Designing an antibody against a DUF2188 domain protein

The target is a DUF2188 domain-containing protein from Nitrobacteraceae.

Target sequence: MSDRPTWYVSYESNGEPKFDGDDGKFARATRTFIDESEAKRFAREIVDKGWSASAGTLNPHTPKRVIAGAKIPEWLDGPS

Starting antibody Fv, with heavy and light chains each numbered sequentially: VH: QVQLTESGPGLVAPSQSLSITCTVSGFSLTSYAVHWVRQPPGKGLEWLVVIYVNGSSEYNSALKSRLSISKDNSKSQVFLKMNSLQTDDTAMYYCARSNSMDYWGQGTTLTVSS VL: DIELTQSPATLSVTPGDSVSLSCRASQSVSTFLHWYQQKSHESPRLLIKYADLLESGIPSRFSGSGSGTDFTLSINSVETEDFGMYFCQQSYSTPFTFGGGTKLEIK

Predicted complex (target, then binder):
Amino acid sequence: MSDRPTWYVSYESNGEPKFDGDDGKFARATRTFIDESEAKRFAREIVDKGWSASAGTLNPHTPKRVIAGAKIPEWLDGPS
Amino acid sequence: QVQLTESGPGLVAPSQSLSITCTVSGFSLTSYAVHWVRQPPGKGLEWLVVIYVNGSSEYNSALKSRLSISKDNSKSQVFLKMNSLQTDDTAMYYCARSNSMDYWGQGTTLTVSS
Amino acid sequence: DIELTQSPATLSVTPGDSVSLSCRASQSVSTFLHWYQQKSHESPRLLIKYADLLESGIPSRFSGSGSGTDFTLSINSVETEDFGMYFCQQSYSTPFTFGGGTKLEIK
């Protein structure tokens, strides 16, 4: 059992409806990573493409981290 | 395979409008933002505007009153309009992909002259 | 607007020299700083993205460093194909401004 948190990156996808009948809603997608550095690598790629993103941790045995979209640049600079 | 190609009118009289098109291939406008950047002859680069994946846009505030950007995802085209042209709008106009601008078109020249 | 100041304006070198080009931002741009090469009559070409990430297909003699306000593009052992203009750009805050450029020319 690893005590490292699982990281996620949540991002706004291309605006396609998720289901029949969804009008104009933007879909959000989430991808998980085994460590923070991989999450940062993905988040940098997504932001570079011109998507919005947020990130955080899923491990309940460590302090929860939530990085809102406005804090993503600062998070990408920080130590992993 | 990733390619961007600008097309525009070449020569325009002062006070008229510029309409130029960026046609892309090798990627989808639903996956990548596109920027417009211009370069006056012998001068540096000036960022104009971006259209993001979701269709929202941000403009250079100095030019915002004269600029309009739109896109047609199904045609793989991005459209730039600039109103009230003056001679100092003479430049090469480029479109580029992503915020790091990893691919650029060859550019299209606009000359504003009587 | 965030101003990017590049120095020197012109850098005259002999092939084989190693050089450093400076880009300074008027306020922090974090690591959202990119470097481009532009040769005569060509479009800009991305060299380094996000301060220090070498773009695929760019020779390893190019490297970038810096964060915040002070950034450096380094070319280890300049080759004849490296002569031309070099621009930095920030993508931290709109407008996504460019620096004024550094011309790298043969001595």

Every structure and outcome here is a computed prediction, and nothing has been measured in a laboratory.

1. What happens when heavy Ser31Trp is paired with heavy Ser100His? Ser31 hydrogen-bonds through its backbone to target Trp51, while Ser100 bonds to target Asp48 through both backbone and side chain. Predicted affinity falls sharply, and the starting design remains the current lead. The mutant cannot be placed reliably on the target. Either ring may crowd a site that suits serine, but their effects cannot be separated.

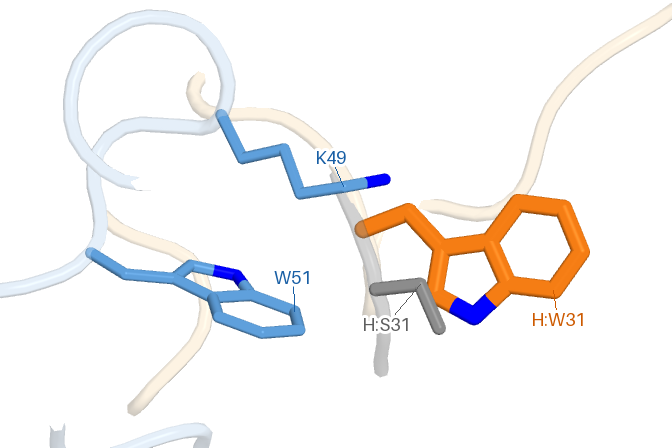
Heavy Ser31Trp near target Lys49 and Trp51, with the old side chain in gray, the new one in orange and target residues in blue. Dashes in these pictures mark polar contacts in a single prediction; the text goes by what most predictions agree on, which may be fewer bonds.

2. How does the antibody respond to heavy Tyr52Ala with light Thr31Gln? Tyr52 rests against target Gly50, and Thr31 packs and hydrogen-bonds with target Asp77. Predicted affinity falls, so neither mutation is kept. The binding pose is uncertain. Alanine may leave a gap over Gly50, or glutamine may be too long to reproduce threonine's short-range bond.

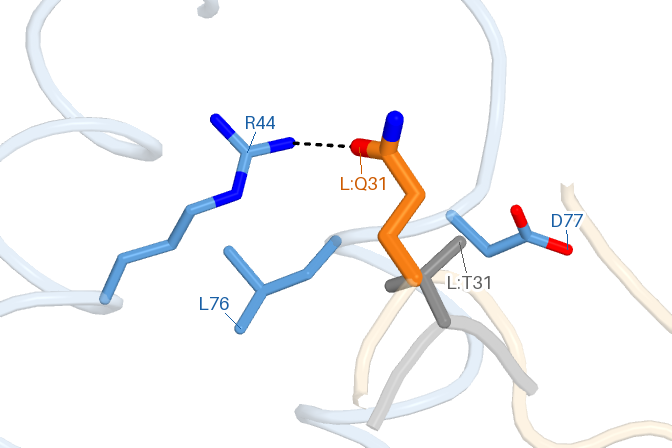
Light Thr31Gln near target Arg44, Leu76 and Asp77.

3. What does light Tyr50Leu do on its own? This CDR-L2 tyrosine lies against target Arg44 and Asp48 and hydrogen-bonds to the latter. The result is a steep fall in predicted affinity, and the mutant is dropped. No dependable pose emerges, but this single mutation shows that the position matters. Leucine has neither a flat ring nor a hydroxyl, and probably makes a poor partner for these charged residues.

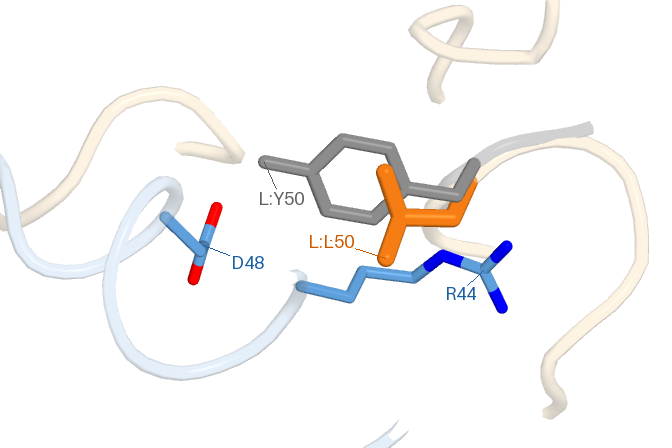
Light Tyr50Leu, overlaid on the starting pose, with target Arg44 and Asp48.

4. What follows from light Tyr50Phe together with heavy Ser31Asn and Asn99Thr? Tyr50 contacts target Arg44 and Asp48, Ser31 bonds to target Trp51, and Asn99 bonds to the backbone of target Val47 and Asp48. Predicted affinity again falls far below that of the current lead, which stays. The pose is unresolved. Phenylalanine keeps the ring but lacks the hydroxyl, which fits a need for the bond to Asp48, though either heavy mutation could also be responsible.

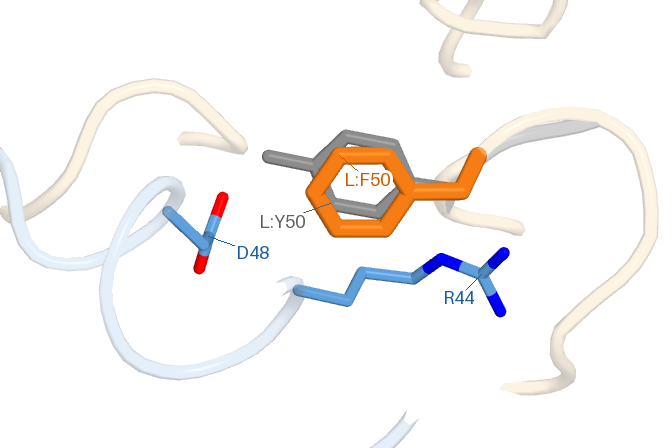
Light Tyr50Phe, overlaid on the starting pose, beside target Arg44 and Asp48.

5. How does light Tyr50Leu fare alongside light Tyr92Phe? The first tyrosine meets target Arg44 and Asp48, and the second, in CDR-L3, leans on target Pro73. Predicted affinity falls heavily, and both mutations are discarded. There is no trustworthy pose to inspect. Since Tyr50Leu alone is enough for such a loss, little can be learned about Phe92 except that it offers no rescue.

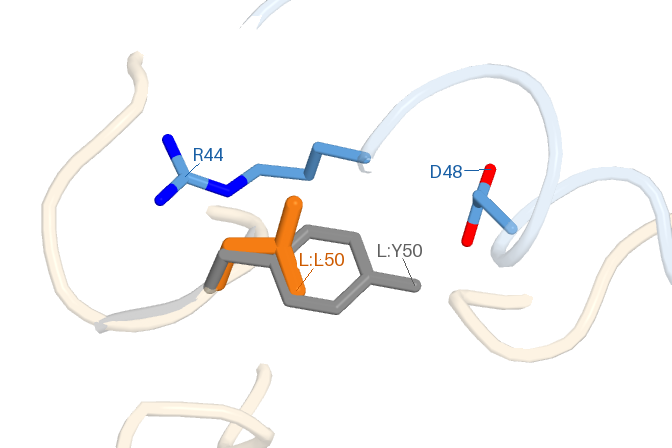
Light Tyr50Leu from this mutant, laid onto the starting pose near target Arg44 and Asp48.

6. What is the effect of light Phe32Tyr, which adds a hydroxyl to a ring that packs against target Pro73? Predicted affinity falls, and phenylalanine stays. The mutant has no well-defined pose, so contacts cannot explain the loss. The hydroxyl may be awkward to accommodate in this particular version of the interface.

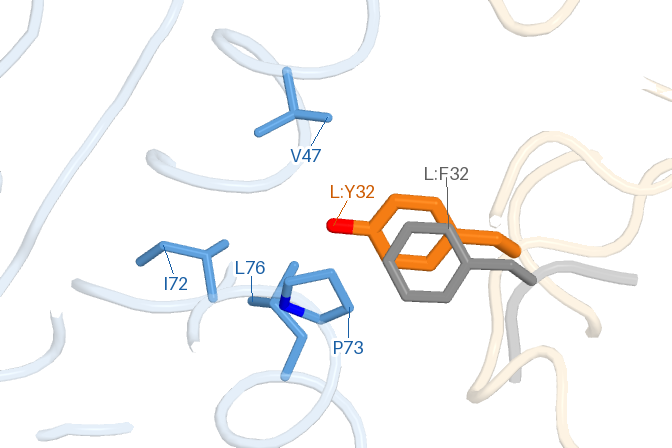
Light Phe32Tyr among target Val47, Ile72, Pro73 and Leu76.

7. What comes of combining heavy Ala33Asp, Tyr52Leu and Val53Tyr? Ala33 shares a backbone hydrogen bond with target Lys49, while Tyr52 and Val53 touch target Gly50 and Trp51, respectively. A large fall in predicted affinity leaves the current lead unchanged. The complex cannot be modelled with confidence. Burying a charge at 33, losing the ring at 52 and adding bulk at 53 are all plausible costs.

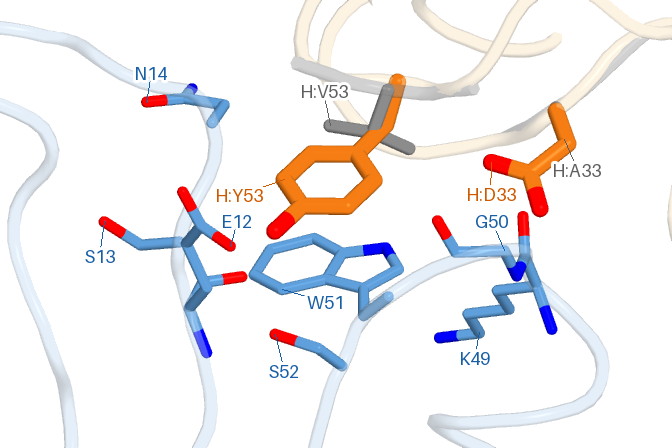
Heavy Val53Tyr and Ala33Asp, overlaid on the starting pose, near target Glu12 to Asn14 and Lys49 to Ser52.

8. Where do heavy Ser31Asp, heavy Ala33Leu and light Tyr92Leu take the design? Ser31 and Ala33 use their backbones to bond with target Trp51 and Lys49, and Tyr92 covers target Pro73. Predicted affinity rises, and this mutant becomes the current lead. The backbone bonds survive, Leu92 still meets Pro73, and Leu33 adds packing against target Lys49 and Gly50. Light Phe32 also reaches target Val47. Meanwhile heavy Tyr52 and Val53 loosen their hold, and light Ser30 loses its bond to target Asp77. Leucine's cover over the nonpolar stem of Lys49 may drive the gain, but no mutant isolates it.

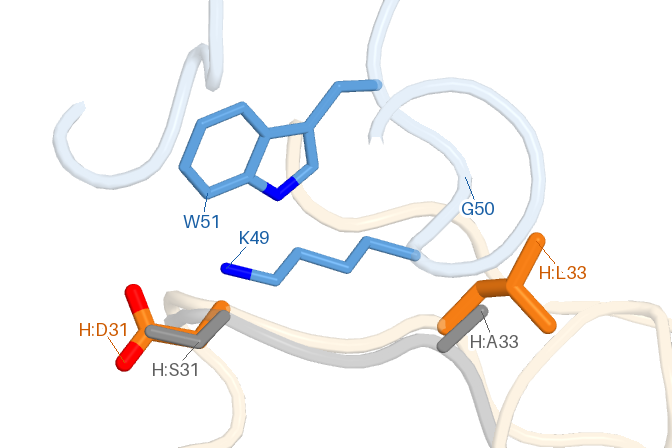
Heavy Ala33Leu and Ser31Asp with target Lys49, Gly50 and Trp51.

9. What results from heavy Val53Ala with light Phe96Arg? Val53 now only grazes target Ser13, Lys49 and Trp51, and Phe96 has no consistent contact with the target. Predicted affinity rises again, so both mutations join the current lead. Ala53 just brushes Trp51, and Arg96 makes no lasting contact. Heavy Tyr52 returns to target Gly50, while heavy Leu33 loses that contact and its backbone bond to Lys49. These shifts do not clearly explain the gain, which may reflect how the loops settle.

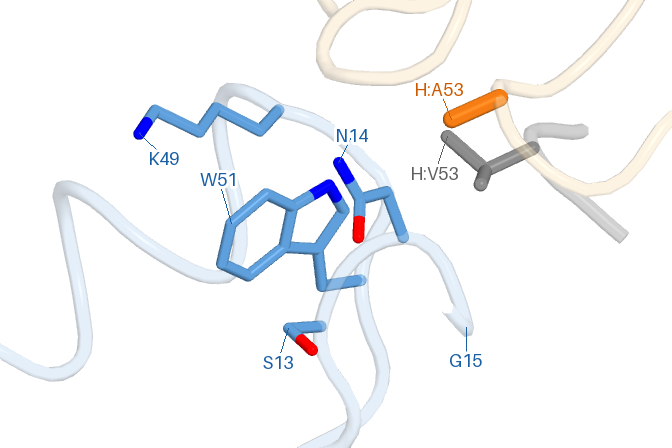
Heavy Val53Ala near target Ser13, Asn14, Gly15, Lys49 and Trp51.

10. What do heavy Ser98Ile, light Thr31Ser and light Phe32Glu do together? Ser98 sits against target Asp48, Thr31 against target Asp77, and Phe32 against target Val47, Pro73 and Leu76. Predicted affinity falls a long way, and none is retained. No reliable pose is found. Glutamate is a natural suspect, since it brings a negative charge to a hydrophobic patch flanked by aspartates, but the other mutations may contribute.

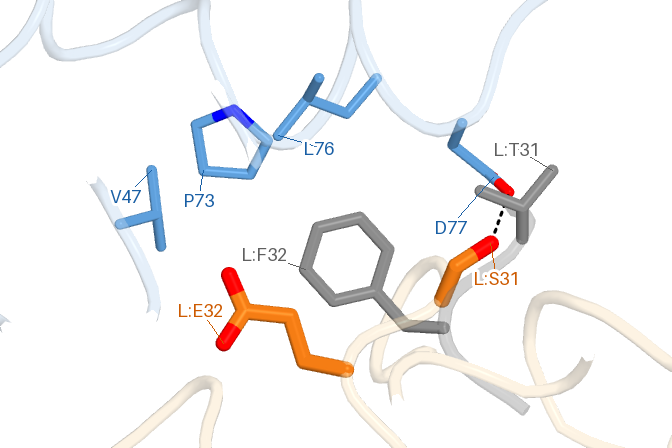
Light Phe32Glu and Thr31Ser with target Val47, Pro73, Leu76 and Asp77.

11. How do heavy Asp31Leu and Asn99Lys compare with the current lead? Asp31 packs and makes a backbone bond with target Trp51, while Asn99 bonds to the backbone of target Val47 and Asp48. Predicted affinity falls, and the pair is set aside. Leu31 preserves the Trp51 contacts. Lys99 packs on Val47 and Asp48 and keeps the backbone bond to Asp48, but loses the bond to Val47 and forms no salt bridge. Light Phe32 also slips off target Leu76. The short amide of asparagine probably fits here better than a long, charged chain.

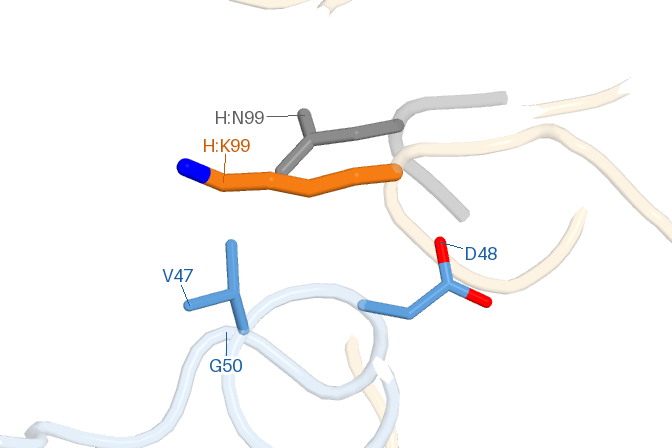
Heavy Asn99Lys beside target Val47, Asp48 and Gly50.

12. What is the outcome of heavy Asp31Thr plus Leu33Tyr, replacing residues that lie against target Trp51 and Lys49, respectively? There is a sharp fall in predicted affinity, and the current lead stands. The mutant's position on the target is unclear. Tyrosine may be too long and rigid for the space leucine fills, although Thr31 cannot be cleared of blame.

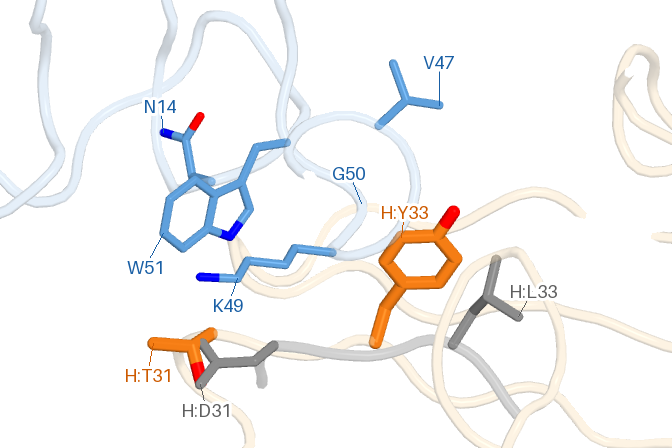
Heavy Leu33Tyr and Asp31Thr near target Asn14, Val47, Lys49, Gly50 and Trp51.

13. What does light Ser30Tyr change? In the current lead, this CDR-L1 serine hydrogen-bonds to the backbone of target Pro73. Predicted affinity rises, making this mutant the current lead. Tyrosine gives up that bond and spreads across target Pro73, Glu74 and Asp77, while heavy Ser98 gains a hydrogen bond to target Asp48. The credit belongs to this one mutation, most likely because a broad ring covers helical surface that serine leaves exposed.

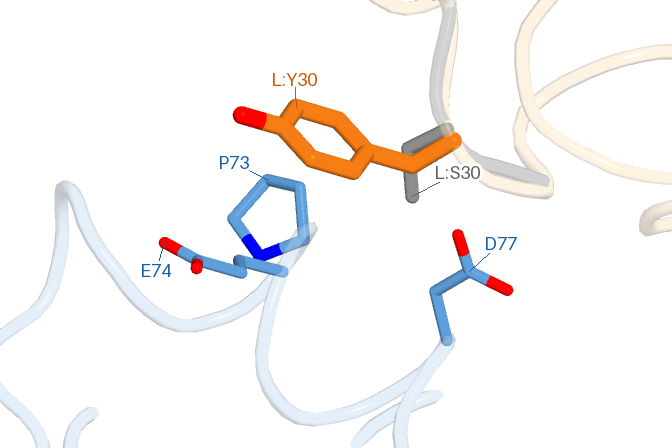
Light Ser30Tyr with target Pro73, Glu74 and Asp77.

14. How does light Phe32Tyr behave in this background, where phenylalanine contacts target Val47, Pro73 and Leu76? Predicted affinity is essentially unchanged, and the mutation is not adopted. Tyrosine touches the same residues without adding a hydrogen bond, and heavy Ser98 loses its bond to target Asp48. The ring appears to do the work. The hydroxyl, costly in mutant 6, is tolerated here, so its effect seems to depend on the surrounding design.

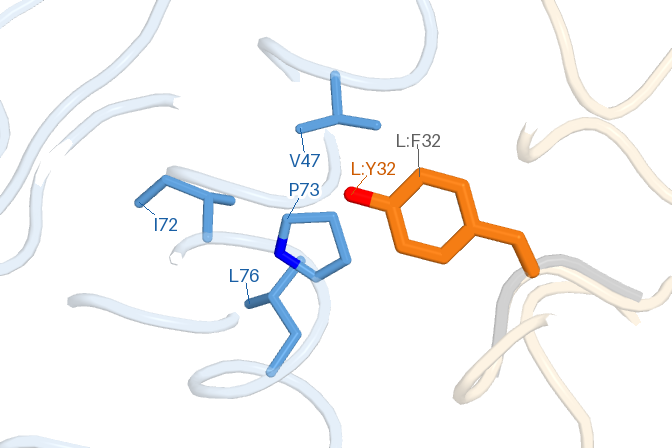
Light Phe32Tyr with target Val47, Ile72, Pro73 and Leu76.

15. What happens with heavy Ala53Ile, Ser98Val and Ser100Arg? Ala53 skims target Asn14, Gly15 and Trp51, and both serines hydrogen-bond to target Asp48. Predicted affinity falls steeply, so the current lead is kept. The new contacts look attractive: Ile53 packs against target Ser13, Asn14 and Trp51, Arg100 forms a salt bridge with Asp48, and light Tyr50 bonds to the backbone of target Arg44. Heavy Asp102 also no longer sits near the like charge of Asp48. However, the serine hydroxyl bonds are gone, heavy Asp31 loses its bond to Trp51, and heavy Tyr52 leaves target Gly50. The added bulk may displace the heavy loops at a cost the salt bridge cannot repay.

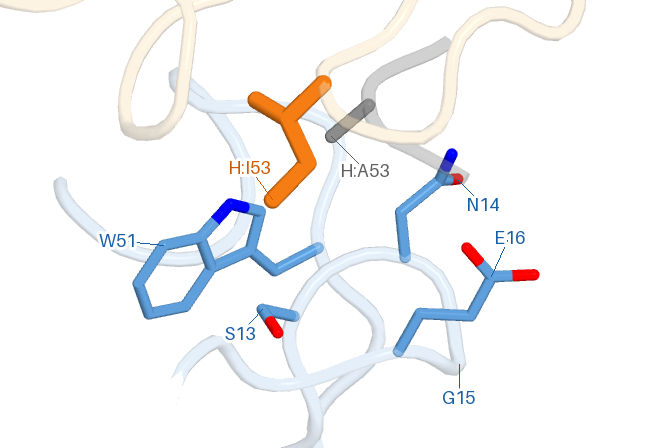
Heavy Ala53Ile near target Ser13, Asn14, Gly15, Glu16 and Trp51.

16. What is the effect of heavy Ser56Asn with Ser98Ala? Ser56 has no regular target contact, whereas Ser98 packs and hydrogen-bonds with target Asp48. Predicted affinity holds about level, and neither mutation is carried forward. Ala98 keeps the packing without the bond, Asn56 reaches target Glu16, and heavy Tyr52 picks up target Glu16 and Pro17. Either the hydroxyl at 98 matters little, or the new peripheral contacts offset its loss.

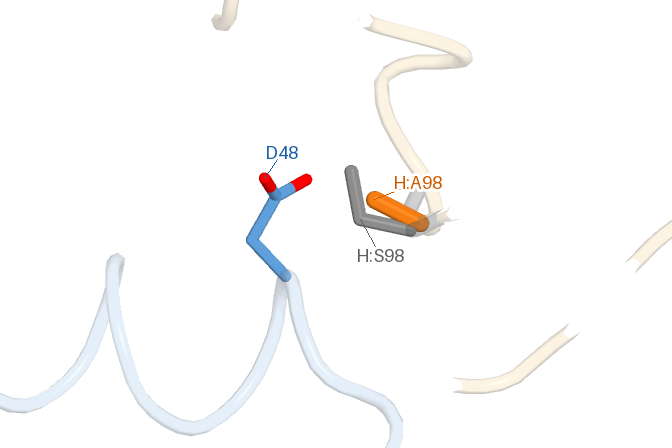
Heavy Ser98Ala next to target Asp48.

17. How does heavy Leu33Tyr fare with heavy Ser100Gly? In the current lead, Leu33 packs on target Lys49 and Gly50 and has regained its backbone bond to Lys49, while Ser100 bonds to target Asp48. Predicted affinity falls far, and the mutant is rejected. No convincing pose is obtained. As in mutant 12, Tyr33 may be too large, and glycine also removes a hydroxyl and may loosen CDR-H3. Neither effect is isolated.

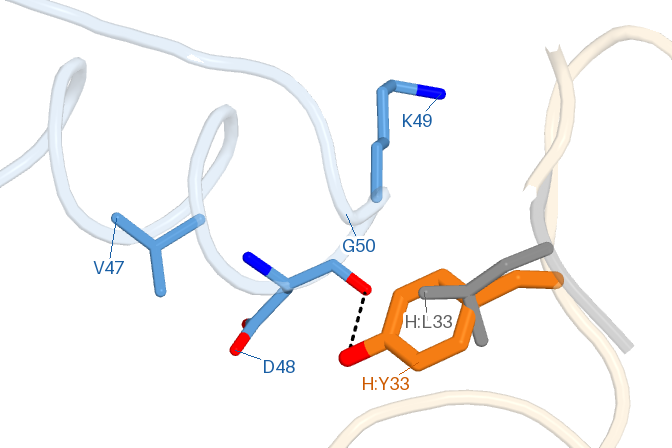
Heavy Leu33Tyr near target Val47, Asp48, Lys49 and Gly50.

The best design overall is mutant 13, which carries heavy Ser31Asp, Ala33Leu and Val53Ala with light Ser30Tyr, Tyr92Leu and Phe96Arg. Its interface is modelled with confidence, and its predicted affinity is far above that of the starting antibody.

Final sequence: VH: QVQLTESGPGLVAPSQSLSITCTVSGFSLTDYLVHWVRQPPGKGLEWLVVIYANGSSEYNSALKSRLSISKDNSKSQVFLKMNSLQTDDTAMYYCARSNSMDYWGQGTTLTVSS VL: DIELTQSPATLSVTPGDSVSLSCRASQSVYTFLHWYQQKSHESPRLLIKYADLLESGIPSRFSGSGSGTDFTLSINSVETEDFGMYFCQQSLSTPRTFGGGTKLEIK

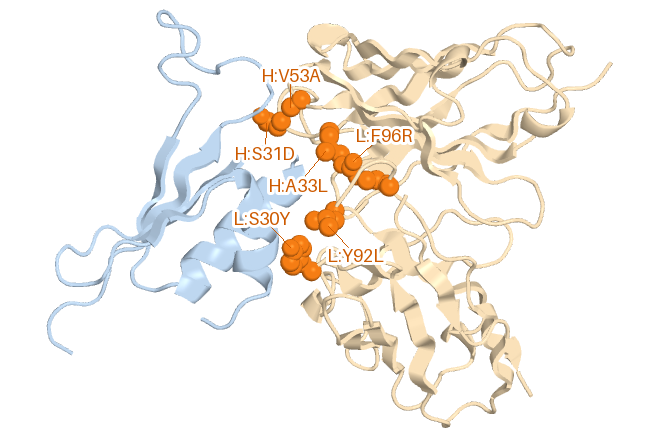
The final complex, with the target in pale blue, the antibody in pale orange and the side chains that differ from the start as orange spheres.

For this target, the predictions favor compact polar residues around its Asp48, with heavy Asn99 and Ser100 supplying hydrogen bonds and a small residue at heavy 98. Light Tyr50 completes that site with a ring and a hydroxyl. The target's Val47, Pro73 and Leu76 suit an aromatic ring at light 32, supported by light Leu92 on Pro73 and light Tyr30 across Pro73, Glu74 and Asp77. Along target Lys49 to Trp51, the favored arrangement has backbone bonds from heavy Asp31 and Leu33, packing from Leu33 and heavy Tyr32 and Tyr52, and a small residue at heavy 53.

The predictions argue most directly against replacing light Tyr50 with leucine. On the weaker evidence of combined mutations, they also disfavor tyrosine or aspartate at heavy 33, a charge at light 32, and bulky residues at heavy 53 or 98 to 100, even positive ones that might seem natural partners for target Asp48.